Q: What is the target, and where does the binder sit?

A: It is a helix-hairpin-helix DNA-binding motif protein, or one domain of it, from candidate division NC10. An antibody Fv meets its N-terminal stretch and nearby helices, which mix hydrophobic and basic side chains. All structures and outcomes here are computed, and no affinity is measured.

Q: Here is the target: MRAEAPTPIKVDLNQAGVEELGRLPGITPSLAERIARNRPYRKLDDLVTRKVLGKKQFARIRELVLVNRGSQ

And the starting Fv: VH: QVQLQQSGAEVKKPGESLKISCEASGYSDDYFAIGWVRQMPGKGLEWMGIIFLEDSDTRYSPPFQGQVTITADRSITTAYLEWSSLKASDTAMYYCARGPGPLILGGFDPWGQGTLVTVSS VL: DIQMTQSPDSLAVSLGERATINCESSQTLFEYLYRSDTLAWYQQKPGQPPKLLISWASRRASGVPDRFSGSGSGTSFTLTISSLQAEDVAVYYCQQSSNYTATFGQGTRLEIK

Predicted starting complex, target first:
């Protein structure tokens, strides 16, 4: 069993600014703007099912993002 | 618990090709990644690159880009390190090690036992 | 390109005494979203593969004795062995990892005085 990783700060897909979205691994400024343009999100999988990100891109950020239900 | 088993020692001549293996058992994670590390005789550890077994996404340390090929066979949870034409300077111990997750933001654990590659005339 | 420099290159320490190994990175290793540094320490004994001791600068791996500790942040990190044992004779490496790249320090050889 390996050492526990620190708990990350999670980025809200509906509320975070483009600069904060760009802190996500593999998220370029243009991808961050694409994420913002396609708001709102109801669940994390929306990023893939709506073709905002590829599966690999999503997998890299999955544990670093969240969606609040009331975020519009 | 994950265990890594590497293929046996190799004695080769310059110009020959070689493919060595690292087989993982006890795999339990969709984002299983295997890194390769070179240790030349009497020298320190050098990071070579990494492969994610799920999709074969591969990243090389710059000095090794174009010098070796890292591949995988997901069906047997095995990663490979391959040379198309060995040089005497490729003589080294080669380790594989499991990465900490999809972001590689932690320590590598466990490590394979090592594969000694000797390249001489 | 992040370079990792260890000091000293070698040291000799008496049994039961404190051993201290330093590691400096050319850039900060702080990961904002994790509020932590991506620095690991490994122990390698002759004829053996490296063994993970510490990850995230200060978090001991499972089964690592309490006498091993990691500290530091940003660009400067320390591995400390609080009471050296005979089985601690080894070469120690620090390692950074980020963006699918990794860099090892050059290693520090630890001997019994």
């Amino acid at each position: 069993m390996r050492a526990e990783a620190p708990t990350p700060i999670k980025v809200d897909l509906n509320q975070a600014g483009v600069e904060e979205l760009g802190r996500l691994p593999g998220i370029t400024p243009s991808l961050a703007e694409r994420i913002a343009r396609n708001r709102p999100y109801r669940k994390l999988d929306d990023l893939v099912t709506r073709k905002v990100l590829g599966k690999k891109q999503f997998a890299r950020i999955r544990e670093l993002v969240l969606v609040n239900r009331g975020s519009q | 618990q994950v265990q890594l088993q590497q293929s046996g020692a190799e004695v080769k001549k310059p110009g020959e090709s070689l493919k060595i293996s690292c087989e993982a058992s006890g795999y339990s994670d969709d984002y299983f990644a295997i890194g390769w590390v070179r240790q030349m005789p009497g020298k320190g550890l050098e990071w070579m690159g990494i492969i994610f077994l799920e999709d074969s996404d591969t990243r090389y340390s710059p000095p090794f880009q174009g010098q070796v090929t890292i591949t995988a066979d997901r069906s047997i949870t095995t990663a490979y390190l391959e040379w198309s034409s060995l040089k005497a300077s490729d003589t080294a111990m080669y380790y594989c090690a499991r990465g900490p997750g999809p972001l590689i933001l932690g320590g590598f654990d466990p490590w394979g036992q090592g594969t000694l590659v000797t390249v001489s005339s | 390109d992040i370079q990792m420099t260890q000091s000293p290159d070698s040291l000799a320490v008496s049994l039961g005494e404190r051993a201290t190994i330093n590691c400096e990175s050319s850039q900060t290793l702080f990961e904002y979203l994790y509020r932590s540094d991506t620095l690991a320490w490994y122990q390698q004994k002759p004829g053996q593969p490296p063994k993970l001791l510490i990850s995230w600068a200060s978090r001991r791996a499972s089964g690592v004795p309490d006498r091993f500790s990691g500290s530091g942040s940003g660009t400067s990190f320390t591995l400390t062995i609080s009471s050296l044992q005979a089985e601690d004779v080894a070469v120690y490496y620090c390692q950074q990892s980020s963006n699918y790249t990794a860099t090892f320090g050059q290693g520090t050889r630890l001997e019994i005085k």

How are residues named?

A: Numbering is sequential along each chain. Binder residues are marked heavy or light; unmarked ones are the target's. Each variant is compared with the parent, the best design so far.

Q: What does heavy D55→L do, replacing a CDR-H2 salt bridge to K56?

A: It is predicted to strengthen binding and becomes the parent. Leucine packs against A59, so nonpolar contact seems worth more here than the charge pair.

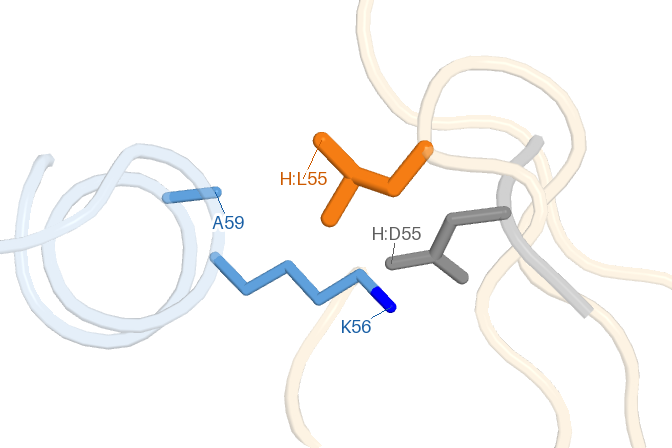
Heavy D55→L near K56 and A59, with the old side chain gray, the new orange and the target blue. In every panel, a dashed line is a polar contact in that particular model; only those that persist from model to model count as bonds in the text.

Q: And light R35→W, where the CDR-L1 arginine rests on I9?

A: A large predicted loss, with no reliable placement on the target. The rigid indole may not fit where a flexible chain does.

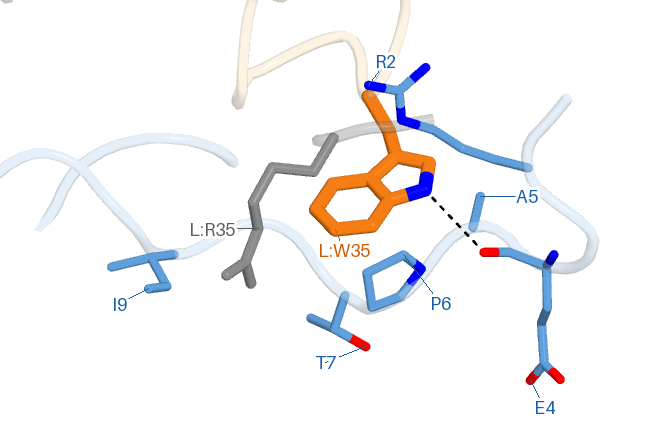
Light R35→W beside R2, P6, T7 and I9.

Q: What about heavy D57→E, heavy L103→F and light L33→K? The aspartate pairs with K56 and R60, and heavy L103 touches P25 and R60. Light L33 contacts V11, L24 and L64, and hydrogen-bonds to I9 backbone to backbone.

A: Together they are predicted to weaken binding greatly, and the docking becomes uncertain. Lysine in a hydrophobic patch is a plausible cause, though not isolated.

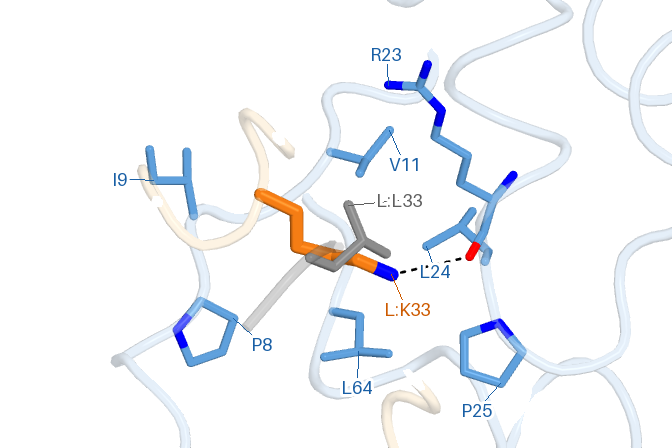
Light L33→K among I9, V11, L24 and L64.

Q: Take heavy P100→R, heavy L103→R and light Y34→F. The proline has no stable contact, the leucine meets P25 and R60, and the tyrosine lies on P8 and L64.

A: The predicted loss is large, with no dependable pose. Removing proline while adding positive charge may unsettle CDR-H3 against this basic surface.

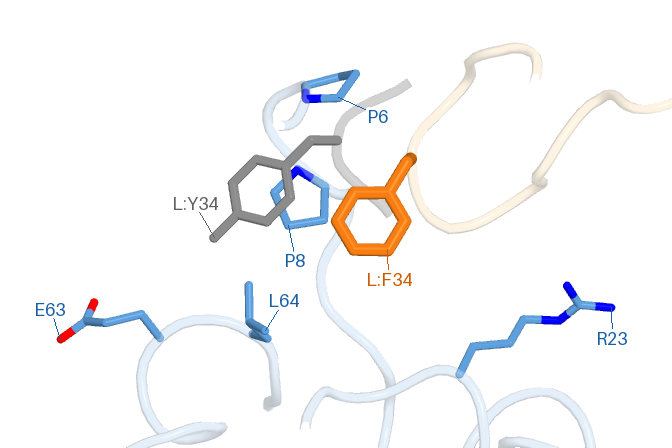
Light Y34→F near P6, P8 and L64.

Q: Suppose heavy D57→E comes with light Y34→I, altering the partner of K56 and R60 and the ring on P8 and L64?

A: Binding is predicted to weaken sharply, without a credible pose. The longer acid or the missing ring could be responsible.

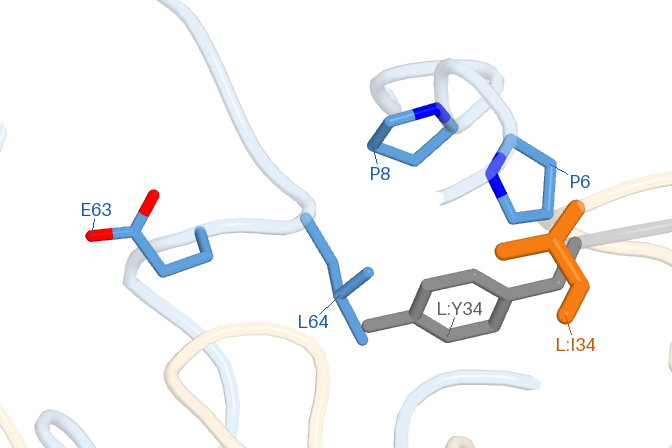
Light Y34→I near P6, P8 and L64.

Q: Heavy P102 hydrogen-bonds to R60 through its backbone. What follows from heavy P102→G?

A: Predicted binding is essentially unchanged, so the parent stays. The pose shifts and glycine only grazes G26. A salt bridge from heavy D29 to R60 may help offset lost contacts with A59 and R62.

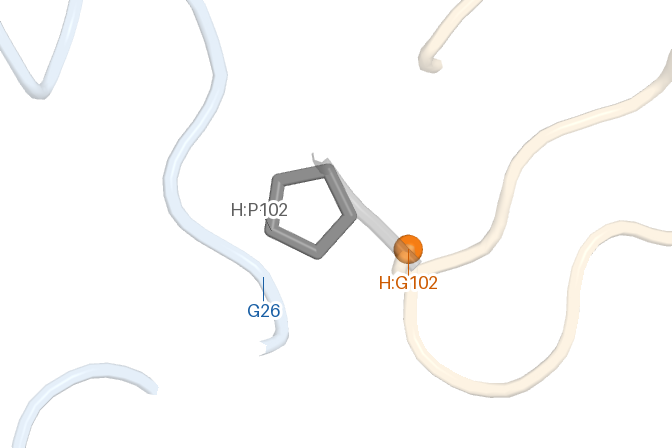
Heavy P102→G near G26, with the old binder overlaid on the new pose.

Q: How do heavy L103→R, light L33→F and light Y34→F fare? The old side chains touch P25 and R60; V11, L24 and L64; and P8 and L64, respectively.

A: They give a predicted gain, and all are carried forward. Heavy R103 keeps P25. Light F33 retains its backbone bond and adds packing on I9 and R23, while light F34 adds P6. The rings probably cover the hydrophobic patch more fully. Two of these replacements also appear in the heavy P100→R variant, so its loss likely reflects that arginine or the absence of light F33.

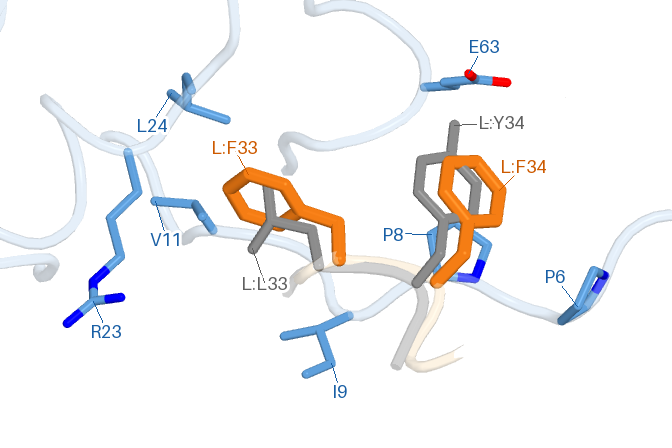
Light L33→F and Y34→F among P6, P8, I9, V11, R23 and L24.

Q: What of heavy Y31→K, which sits on A59, with light R60→A, which brushes A3?

A: This pair is predicted to strengthen binding and makes the new parent. Lysine packs on R62, alanine still brushes A3, and heavy E54 gains a salt bridge to R62. That bridge may explain the gain, but neither replacement is tested alone.

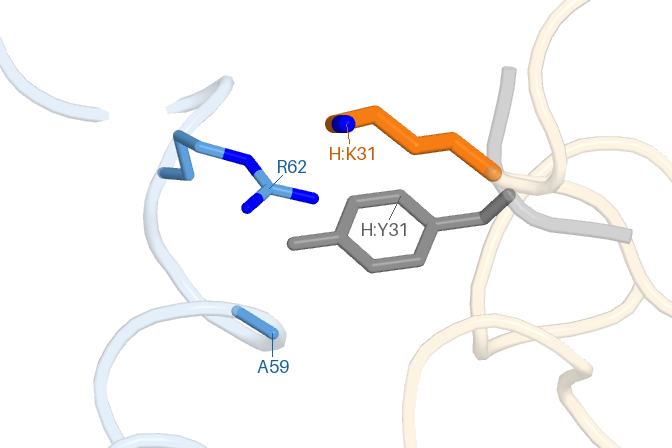
Heavy Y31→K near A59 and R62.

Q: Consider light F33→W, light S62→F and light Y100→E. The phenylalanine occupies the patch around L24, the serine touches M1, and the tyrosine skims P25, G26 and R60.

A: The prediction is level, leaving the parent in place. Tryptophan reaches P25, light F62 adds a backbone bond to M1, and glutamate hardly meets R60. Heavy D57 loses its bridge to R60 and light Y32 its bond to E20, perhaps cancelling the additions.

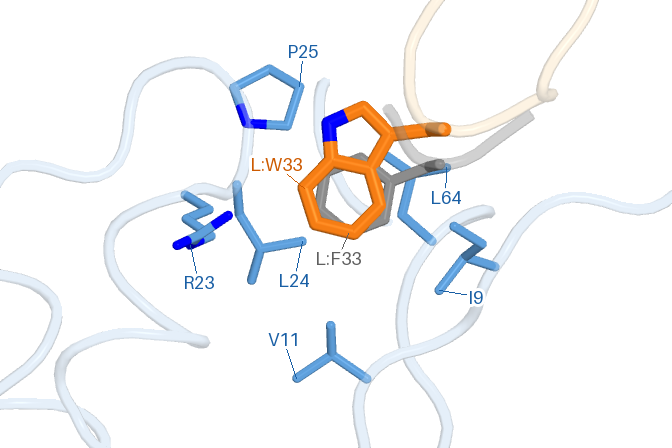
Light F33→W among I9, V11, R23, L24, P25 and L64.

Q: Heavy F52 grazes A59 and R62, and light A61 grazes M1 and A3. What about heavy F52→W with light A61→V?

A: A large predicted loss results. The pose moves, putting tryptophan on T28 and P29 and valine on R2, while heavy K31 leaves R62. Extra bulk may push the binder out of register.

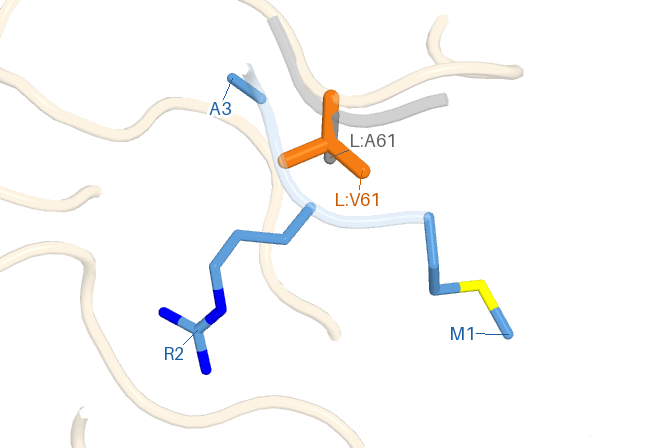
Light A61→V near M1, R2 and A3, with the old binder overlaid on the new pose.

Q: And heavy R103→L, heavy D109→I and light Y32→Q? The arginine lies on P25, the aspartate is just within reach of M1 and R2, and the tyrosine packs on E20 and R23, hydrogen-bonding to E20.

A: They are predicted to weaken binding greatly. In a shifted pose leucine keeps P25, isoleucine has no steady partner, and glutamine only brushes I9. Since leucine serves in earlier parents, the other two replacements are likelier causes.

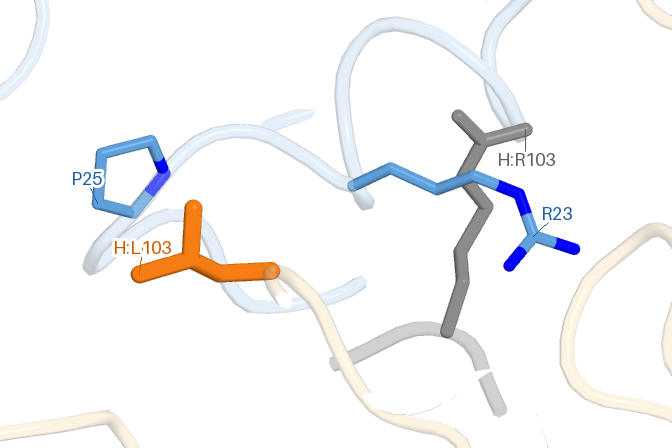
Heavy R103→L near R23 and P25, with the old binder overlaid on the new pose.

Q: What happens with light R35→T and light W56→M, whose original side chains cover I9, and A5 and P6?

A: The predicted loss is large, and no trustworthy pose emerges. Both shrink the surface holding the N-terminal stretch, which may loosen it.

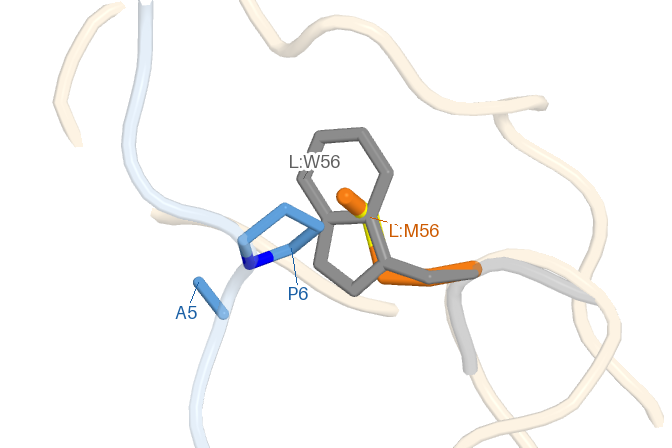
Light W56→M near A5 and P6, with the variant overlaid on the parent's pose.

Q: How about heavy D57→V, removing the acid paired with K56 and R60, plus light F33→W in the L24 patch?

A: This is a predicted loss. Valine packs on K55, K56 and A59, and tryptophan reaches P25 as heavy R103 loses it. The missing salt bridges are the likelier cost, since tryptophan also appears in a level variant.

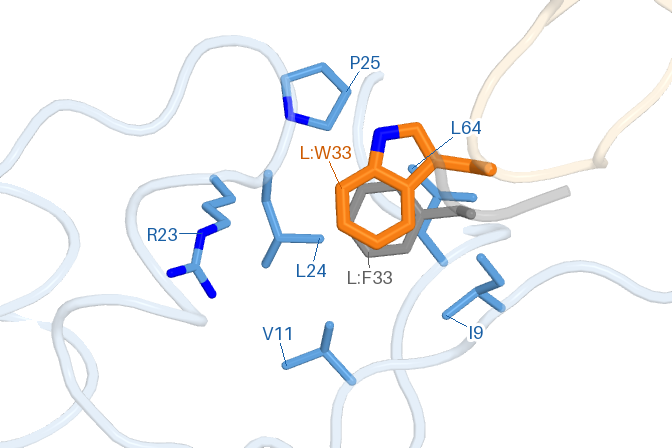
Light F33→W beside V11, R23, L24, P25 and L64.

Q: Light S36 skims P6 and light S62 touches M1. What do light S36→I and light S62→D bring?

A: Binding is predicted to weaken. Isoleucine packs on P6, possibly displacing light F34, which loses that contact. Aspartate scarcely reaches M1, and heavy K31 and heavy E54 both lose R62.

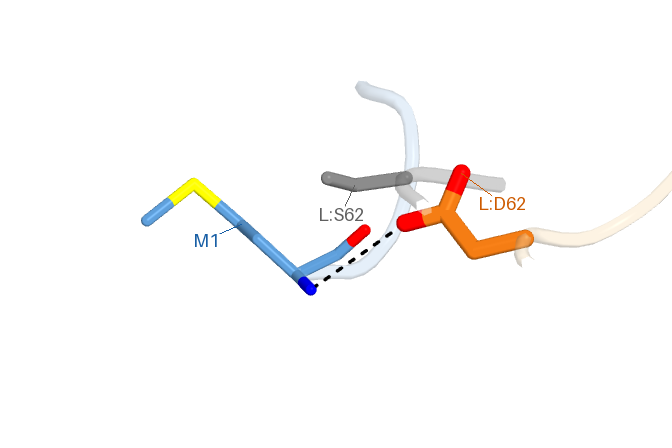
Light S62→D near M1.

Q: What about light R35→K, on I9, with light Y100→F, at the fringe of P25, G26 and R60?

A: These conservative replacements give a large predicted loss. Lysine keeps I9, but the binder docks differently, with phenylalanine on V18, E19, G22 and P29. The guanidinium or hydroxyl may help set the orientation.

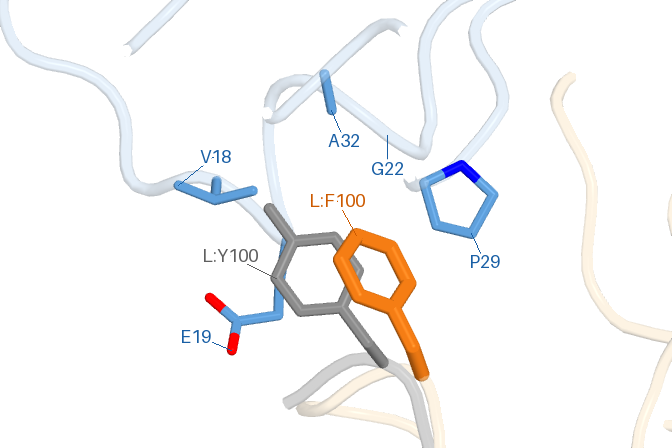
Light Y100→F near V18, E19, G22 and P29, with the old binder overlaid on the new pose.

Q: And heavy I104→P, which has no lasting target contact, with light S55→A, a framework position grazing A3?

A: A predicted gain, and both are kept. The contacts, unchanged at these positions, do not explain it; proline might stiffen CDR-H3.

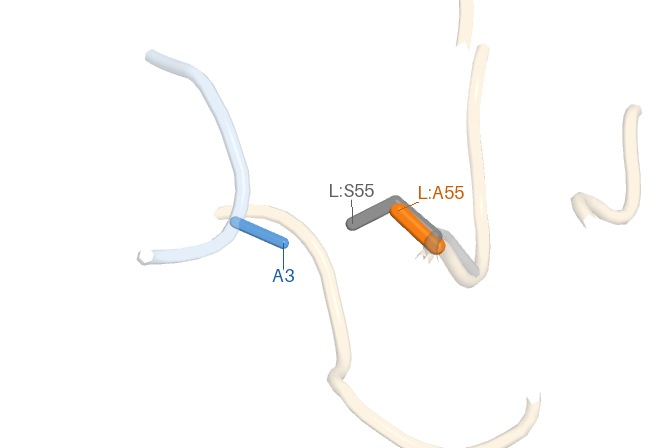
Light S55→A near A3.

Q: Which design is best overall?

A: That variant, with a confidently modelled interface and a large predicted gain over the start. It carries heavy Y31→K, D55→L, L103→R and I104→P, and light L33→F, Y34→F, S55→A and R60→A.

Its sequence is: VH: QVQLQQSGAEVKKPGESLKISCEASGYSDDKFAIGWVRQMPGKGLEWMGIIFLELSDTRYSPPFQGQVTITADRSITTAYLEWSSLKASDTAMYYCARGPGPRPLGGFDPWGQGTLVTVSS VL: DIQMTQSPDSLAVSLGERATINCESSQTLFEYFFRSDTLAWYQQKPGQPPKLLIAWASRAASGVPDRFSGSGSGTSFTLTISSLQAEDVAVYYCQQSSNYTATFGQGTRLEIK

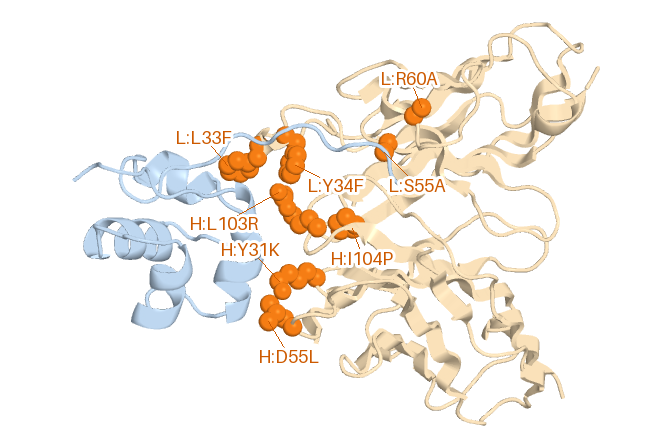
The final complex, target pale blue and binder pale orange, with changed side chains as orange spheres.

Q: What does this target want from a binder?

A: The predictions favor phenylalanines at light 33 and 34 over the patch formed by P8, I9, V11, L24 and L64, with a backbone bond from light 33 to I9. Light R35 and light W56 hold the N-terminal stretch, while tyrosines at light 32 and 100 meet R23 and R60. The basic helix suits acids at heavy 54 and 57, pairing with R62 and R60, and leucine between them at heavy 55.

They disfavor replacing light R35 or heavy D57, putting charge at light 33, removing the rings at light 32, 34 or 56, and enlarging heavy 52 and light 61 together. Most of these warnings come from combined replacements, so individual blame remains uncertain.